Designing a minibinder against PhoP

A phenylalanine sat on one helix of the target site, offering a broad aromatic face with a lysine right beside it. The target was the alkaline phosphatase synthesis transcriptional regulatory protein PhoP from Planctomycetota, and its partner was a helical minibinder of 76 residues. All the structures and binding effects here were predicted by computation, and none was measured.

The target sequence: MEIKKILIAEDNPGLARVLAFKFKSCGYTPVSCADGQLAWDAFQADQFAAVVSDQEMPNMTGVELCQHVRSVNPDIPLFLVTGRQLELANTDAVASLDLSQIFAKPFSPGNVVKAVEAAIVKCGASA

The starting binder: SPRLKRYRKRREEAMERLEEAAEFPSEEAKELVRLARQFMKYIELAIERGASSDTLDDMFDVLDEMIEEIEKRRAQ

Computed backbone of the complex, before any changes:
């Protein structure tokens, strides 16, 4: 059985729901968490095909969430969304995370889902 | 600018289509109507902040998908 759950860490409920709508329309099961700690708790409690996280969140940043995920899963596709894409992409913290992509805000929900889908397919094809 | 004017007009047209589709919505459609209205506000913010044409075109495509789904759930 193919894993179809997508973890969405986004503190803006409208953006979380738009992403969830688009993922669901493409056959995925979105799981939305309003901060990084809740997302990390959810990640540990279930299996996910990918993680899409906002960088700017309360309690735990997107980079911090991704660091936690990488400590237990080296292969899962990870995505960040941020208002400071170029600056974040050039940090040492990001370089060590093997992120699939960083998206700028305002973001393109369809392009995010397409990129996540492509990364999941590539990961599955190599298995 | 002519580009901003074009996207604001496209948003106005989508708003008219949404409000027509949202007349007497089913219970299933009511939450999608709320989502579409919220997303229209995000699109206006994106227009104001100068989002790229690629981003705005995709946002409107997603909005159109929401409206089409609302129309399907209302349709007979």

That phenylalanine was the target's Phe21, which shared its helix with Gly14, Leu15, Arg17, Val18 and Lys22. A second stretch of the target, from Lys105 to Asn111, ran from a loop into the beginning of another helix. The binder laid its second and third helices across both regions. Each variant was made from the current lead, the best binder up to that point, and compared with it.

1. Glu65→Asp shortened an acidic side chain on the binder's third helix, one that lay against the target's Phe21 and formed a salt bridge with its Lys22. The variant scored below the starting design and was dropped. Aspartate kept both interactions, so the contacts alone did not explain the loss.

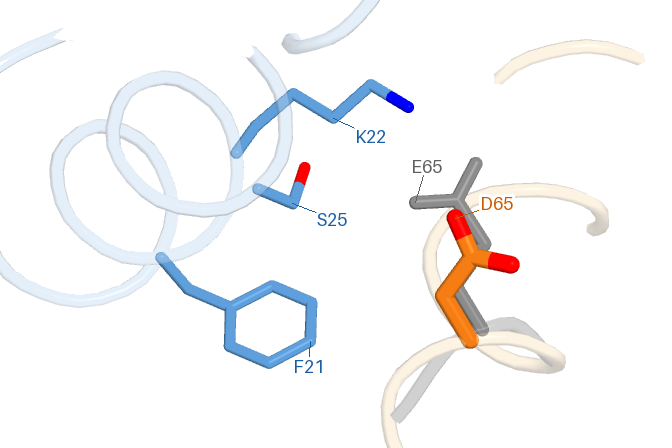
Glu65→Asp, with the old side chain in gray, the new one in orange, and the target's Phe21, Lys22 and Ser25 in blue. In every panel, a dashed line is a polar contact in that particular model; a bond that most other predictions lack is treated as absent in the text.

2. Glu31→Ala, on the second helix, removed a glutamate that formed a salt bridge with the target's Arg17. Predicted affinity rose, and this became the current lead. Alanine made no lasting contact with the target, leaving the gain without an obvious source. Possibly the exposed salt bridge had not repaid the cost of ordering two flexible side chains and drawing them away from water.

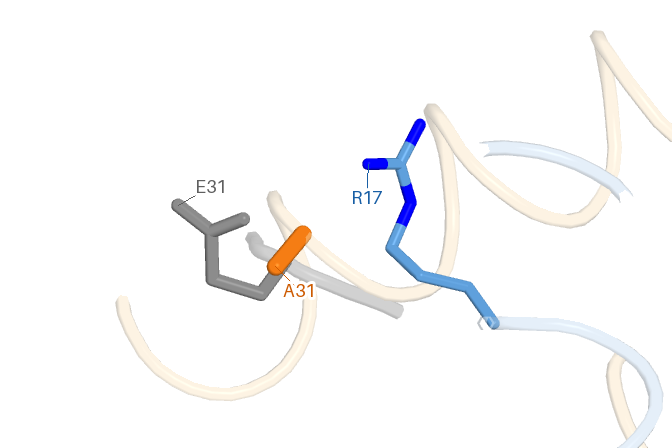
Glu31→Ala beside the target's Arg17.

3. Met59→Ser replaced a third-helix methionine that only grazed the target's Phe107 and Pro109. The modelled interface deteriorated sharply, and methionine stayed. Serine brushed the same residues and the target's Ser108, so the contacts hardly accounted for so large a drop. The long, nonpolar methionine may have filled space or supported its neighbors in a way that a small polar residue could not.

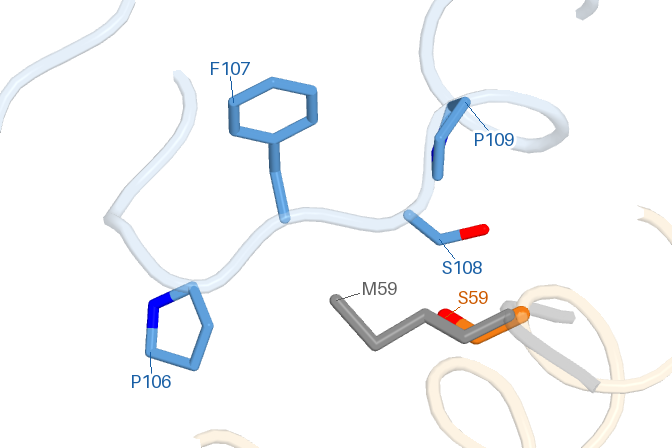
Met59→Ser with the target's Pro106, Phe107, Ser108 and Pro109.

4. Ala31→Pro changed a binder residue that had no lasting partner on the target. The variant scored level with the current lead, which kept its alanine. Proline found no partner either. It usually disrupts helices, but was probably tolerated here because it lay near the start of one.

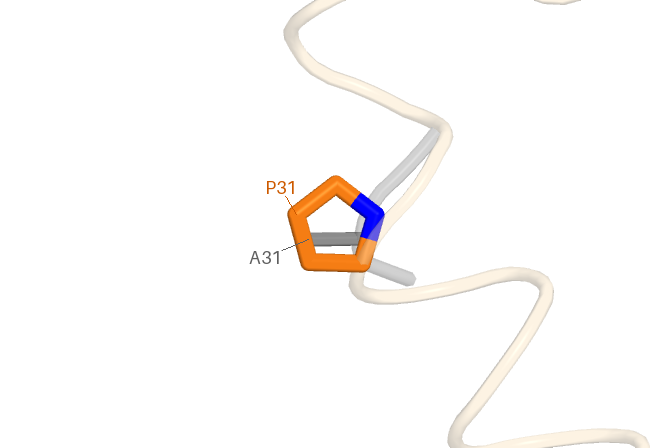
Ala31→Pro, with no target residue near enough to be drawn.

5. Phe39→Trp enlarged a second-helix ring that rested on the target's Val18 and Pro109. This variant was predicted to bind more weakly and was set aside. Tryptophan kept both partners, but the surroundings shifted. The binder's Tyr42 lost its packing and backbone hydrogen bond with the target's Phe107, and the binder's Asp58 no longer lay against the target's Gly110. Although the binder's Thr55 and Val62 gained contacts, the larger ring seemed to disturb the overall fit.

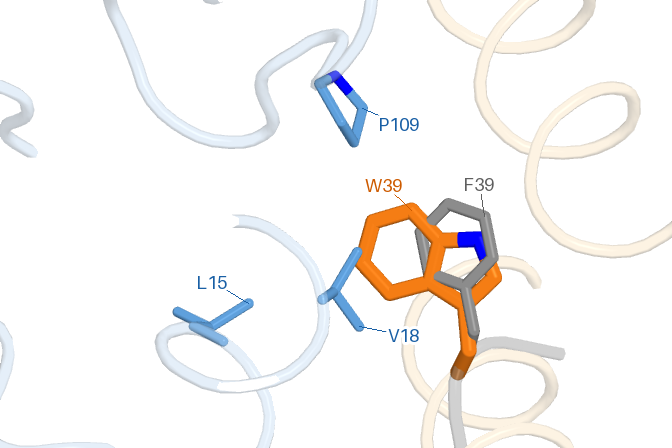
Phe39→Trp near the target's Leu15, Val18 and Pro109.

6. Asp58→Ser altered a third-helix residue that nestled against the target's Ser108, Gly110 and Asn111, hydrogen bonding to the first and to the backbone of the other two. The modelled interface improved, and Ser58 joined Ala31 in the current lead. Serine hydrogen bonded to the target's Ser108 and Asn111, including the latter's backbone. The binder's Met59 now settled against the target's Phe107 and Ser108, and the binder's Leu45 reached the target's Pro106, though some packing elsewhere was lost. A smaller, neutral side chain probably let this loop sit more snugly.

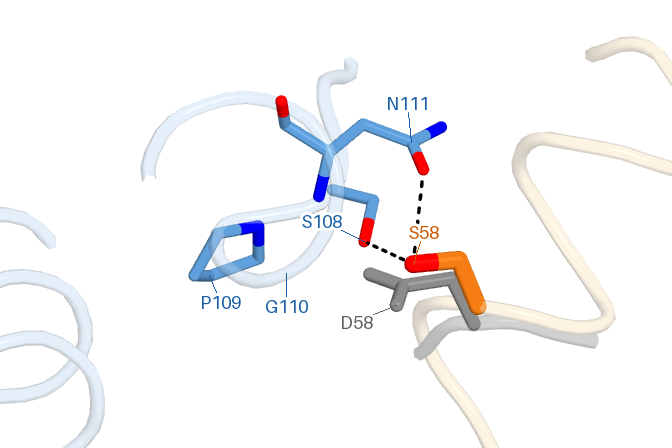
Asp58→Ser with the target's Ser108, Pro109, Gly110 and Asn111.

7. Pro25→Ala fell in a binder loop, where proline had no persistent contact with the target. Predicted affinity was essentially unchanged, and the mutation was not kept. Alanine also stayed out of the interface. The binder's Ser58 lost its hydrogen bond to the backbone of the target's Asn111, apparently at little cost.

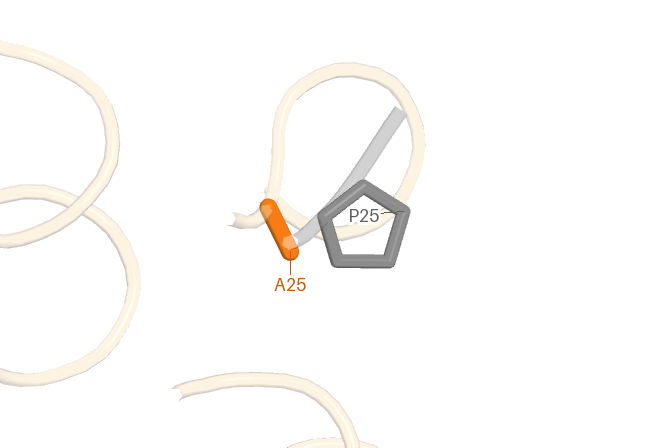
Pro25→Ala, with no target residue within drawing distance.

8. Met59→Leu exchanged the methionine, now lying against the target's Phe107 and Ser108, for a branched side chain. The exchange was computed to be unfavorable and was discarded. Leucine retained only the target's Ser108, while the binder's Tyr42 and Leu45 lost their packing against the target's Phe107 and Pro106, respectively. Together with the serine result, this suggested that the position needed methionine's reach and flexibility as well as its nonpolar character.

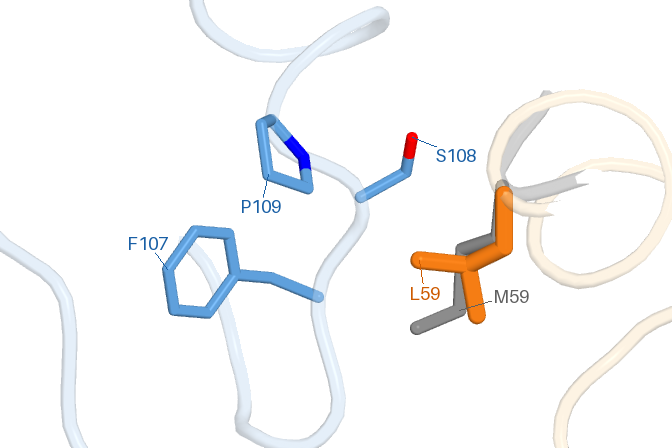
Met59→Leu beside the target's Phe107, Ser108 and Pro109.

9. Phe39→Thr put a small polar residue in place of the ring spanning the target's Val18 and Pro109. Predicted affinity fell steeply, so the current lead stood. Threonine only skimmed the target's Val18. New contacts elsewhere, including a hydrogen bond from the binder's Glu65 to the target's Ser25, did not compensate for what was probably a hollow in the middle of the interface.

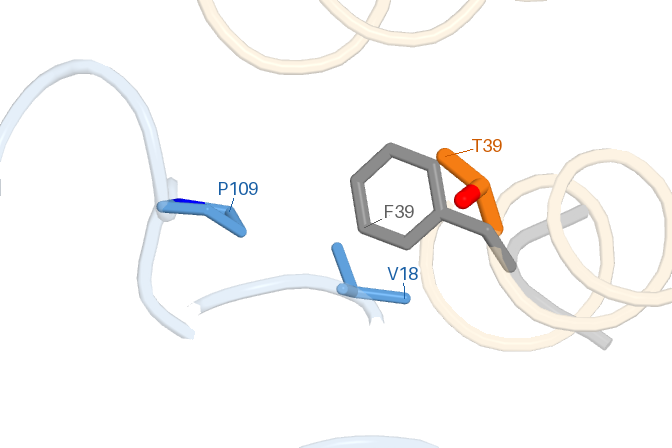
Phe39→Thr with the target's Val18 and Pro109.

10. Phe39→Gly removed altogether the side chain that met the target's Val18 and Pro109. The variant scored far below the current lead and went no further. Glycine held no contact with the target, although the binder's Leu35 and Val62 picked up the target's Phe21. Glycine can also loosen a helix, but the three replacements together pointed to size: tryptophan seemed too large, and threonine and glycine much too small.

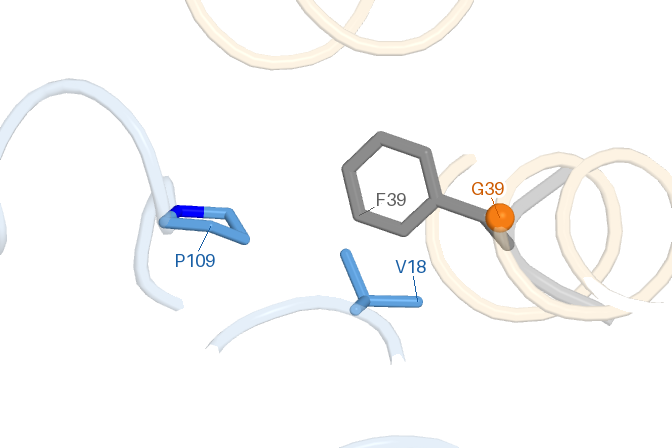
Phe39→Gly with the target's Val18 and Pro109.

11. Leu35→Phe introduced a ring on the second helix, where leucine touched the target's Arg17 and Val18. The modelled interface deteriorated, and leucine was retained. Phenylalanine kept the target's Arg17 but lost its Val18, and the binder's Leu45 slipped off the target's Pro106. The rigid, flat ring probably fitted this surface less well than leucine's compact branch.

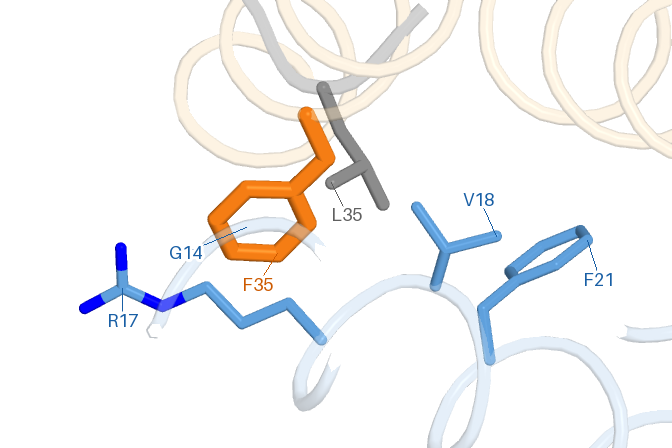
Leu35→Phe among the target's Gly14, Arg17, Val18 and Phe21.

12. Ala31→Pro + Gln38→Phe changed two second-helix residues: the alanine had no regular partner, and the glutamine made only glancing contact with the target's Gly14 and Arg17. The variant was predicted to bind more tightly, and both mutations entered the current lead. The binder's Phe38 covered the target's Gly14, Leu15 and Val18, and the binder's Val62 regained the target's Phe21. Proline remained out of contact and had been neutral alone in an earlier lead, so phenylalanine was the likelier cause. The target's glycine, lacking a side chain, plausibly left room for a ring to lie against nonpolar surface.

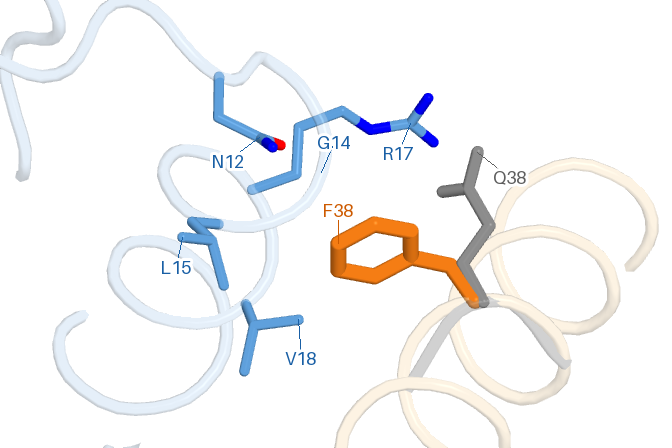
Gln38→Phe with the target's Asn12, Gly14, Leu15, Arg17 and Val18.

13. Pro31→Trp placed a bulky aromatic residue where proline had no sustained contact with the target. Predicted affinity hardly moved, and proline stayed. Even tryptophan found no stable partner, and the binder's Val62 lost touch with the target's Phe21. With alanine, proline and tryptophan behaving alike, the earlier gain at this position looked like a benefit of removing glutamate.

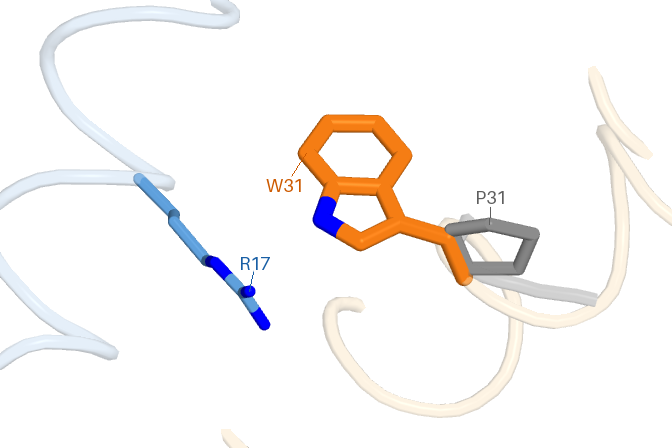
Pro31→Trp near the target's Arg17.

14. Ser58→Asp + Glu65→Lys restored one negative charge and reversed another. The serine had hydrogen bonded to the target's Ser108 and Asn111, while the glutamate had leaned on its Phe21 and paired with its Lys22. The combination was computed to be unfavorable, and neither mutation was kept. Aspartate touched the target's Ser108 without the hydrogen bonds, and lysine touched its Phe21 without the salt bridge. Either loss could have mattered, as could repulsion between the lysines, and this variant did not separate them.

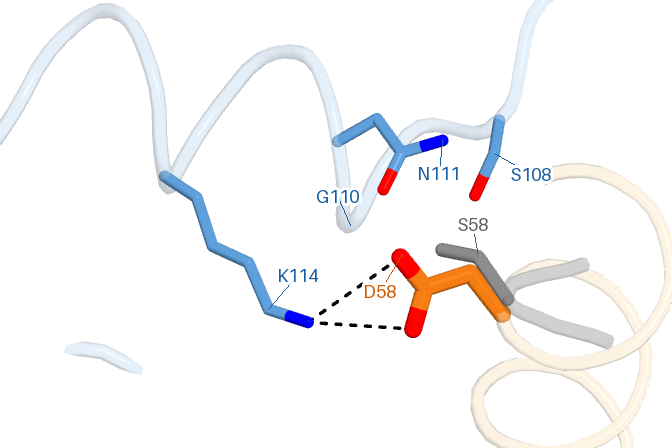
Ser58→Asp with the target's Ser108, Gly110, Asn111 and Lys114.

15. Leu35→Lys brought a positive charge to a position that, in the current lead, contacted the target's Arg17, Val18 and Phe21. Predicted affinity fell a long way, and the variant was dropped. It could not be placed reliably on the target, so there were no new contacts to interpret. Burying a charge on nonpolar surface, next to an arginine, was a plausible cause.

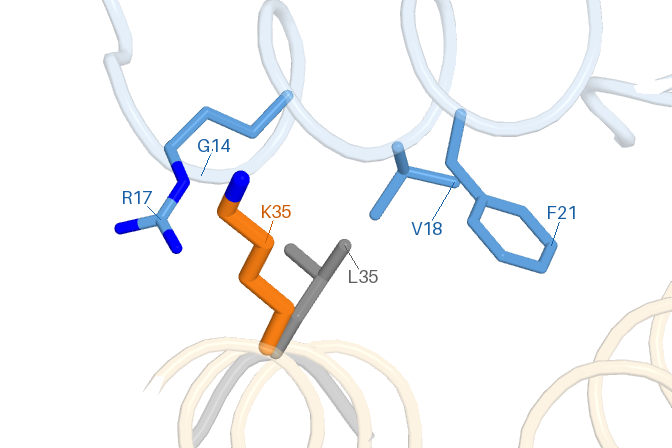
Leu35→Lys, laid onto the earlier design's pose, with the target's Gly14, Arg17, Val18 and Phe21.

16. Leu45→Phe enlarged a second-helix residue resting on the target's Pro106. The modelled interface neither improved nor deteriorated appreciably, and leucine remained. Phenylalanine met the same proline, suggesting that this spot had room for a ring but offered it nothing extra.

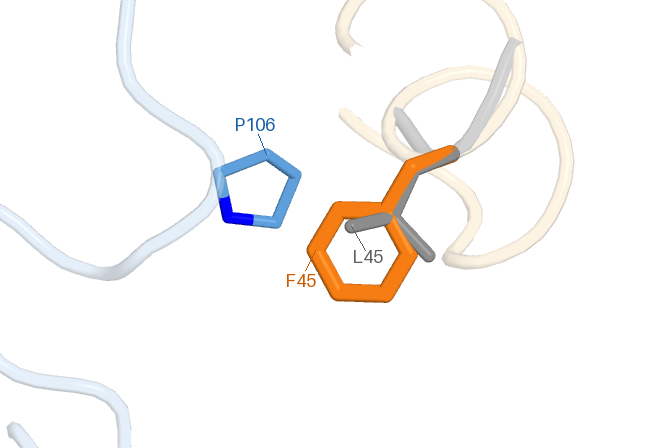
Leu45→Phe beside the target's Pro106.

17. Leu32→Val shortened a second-helix side chain that lay against the target's Phe21. The variant scored about even with the current lead and was not adopted. Valine scarcely reached the ring, and the binder's Val62 lost contact with it too. Those particular contacts seemed dispensable, perhaps because other binder residues still covered the ring.

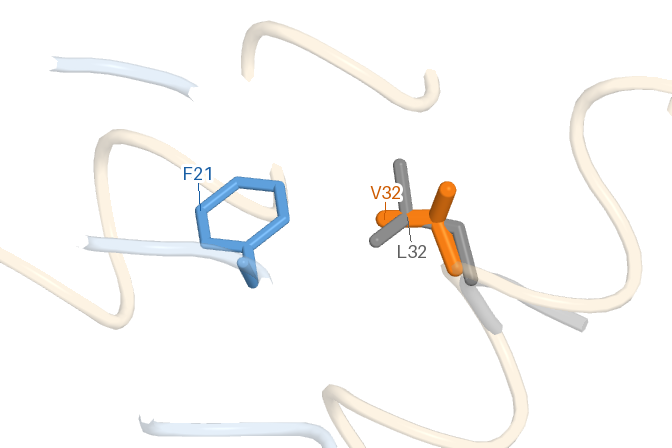
Leu32→Val beside the target's Phe21.

18. Met15→Arg added a charge on the binder's first helix, where methionine had no enduring contact with the target. The mutation was computed to be roughly neutral and was left out. Arginine did not engage the target either, as might be expected on a helix away from the binding face.

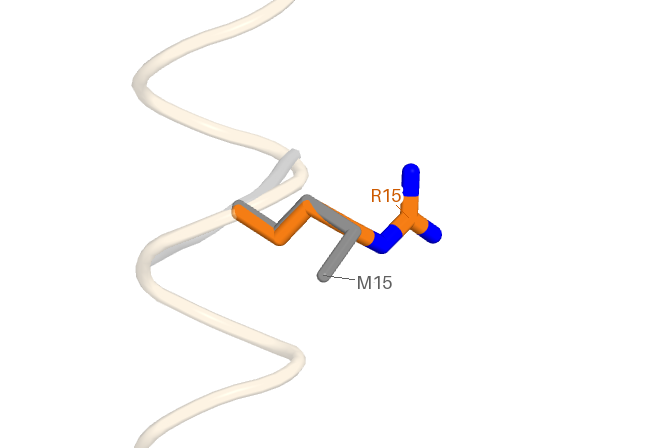
Met15→Arg in the binder, with no target residue close enough to appear.

The best design overall was variant 12, which differed from the start by Glu31→Pro + Gln38→Phe + Asp58→Ser. It scored far above the starting binder, and its interface was predicted with confidence.

Its sequence: SPRLKRYRKRREEAMERLEEAAEFPSEEAKPLVRLARFFMKYIELAIERGASSDTLDSMFDVLDEMIEEIEKRRAQ

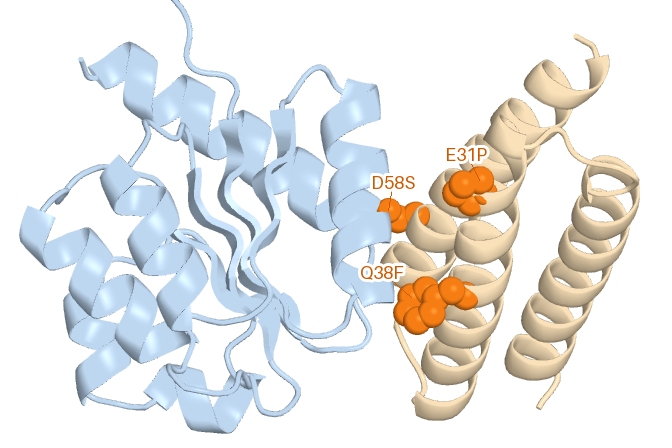
The whole final complex, with the target in pale blue, the binder in pale orange, and the side chains that differ from the start as orange spheres.

So what did this target want from a binder? Above all, the predictions favored a closely fitted nonpolar center on the binder's second helix. That meant leucine at 35 against the target's Arg17, Val18 and Phe21, phenylalanine at 39 bridging its Val18 and Pro109, and most likely phenylalanine at 38 over its Gly14, Leu15 and Val18. The binder's Tyr42 and Met66 extended this surface, though neither was mutated to test its importance.

On the third helix, the predictions favored flexible methionine at 59 against the target's Phe107 and Ser108, and small, neutral serine at 58 to hydrogen bond with its Ser108 and Asn111. At 65, facing the target's Lys22, they preferred glutamate to the shorter aspartate. Binder positions 15, 25, 32 and 45 tolerated the one replacement each received, and 31 accepted very different uncharged residues.

The largest predicted penalties came from shrinking the binder's Phe39, replacing its Met59 with serine, or putting lysine at 35. Larger rings at 35 and 39, leucine at 59, and acidic residues at 31 and 58 were also disfavored, even though the glutamate at 31 had formed a salt bridge.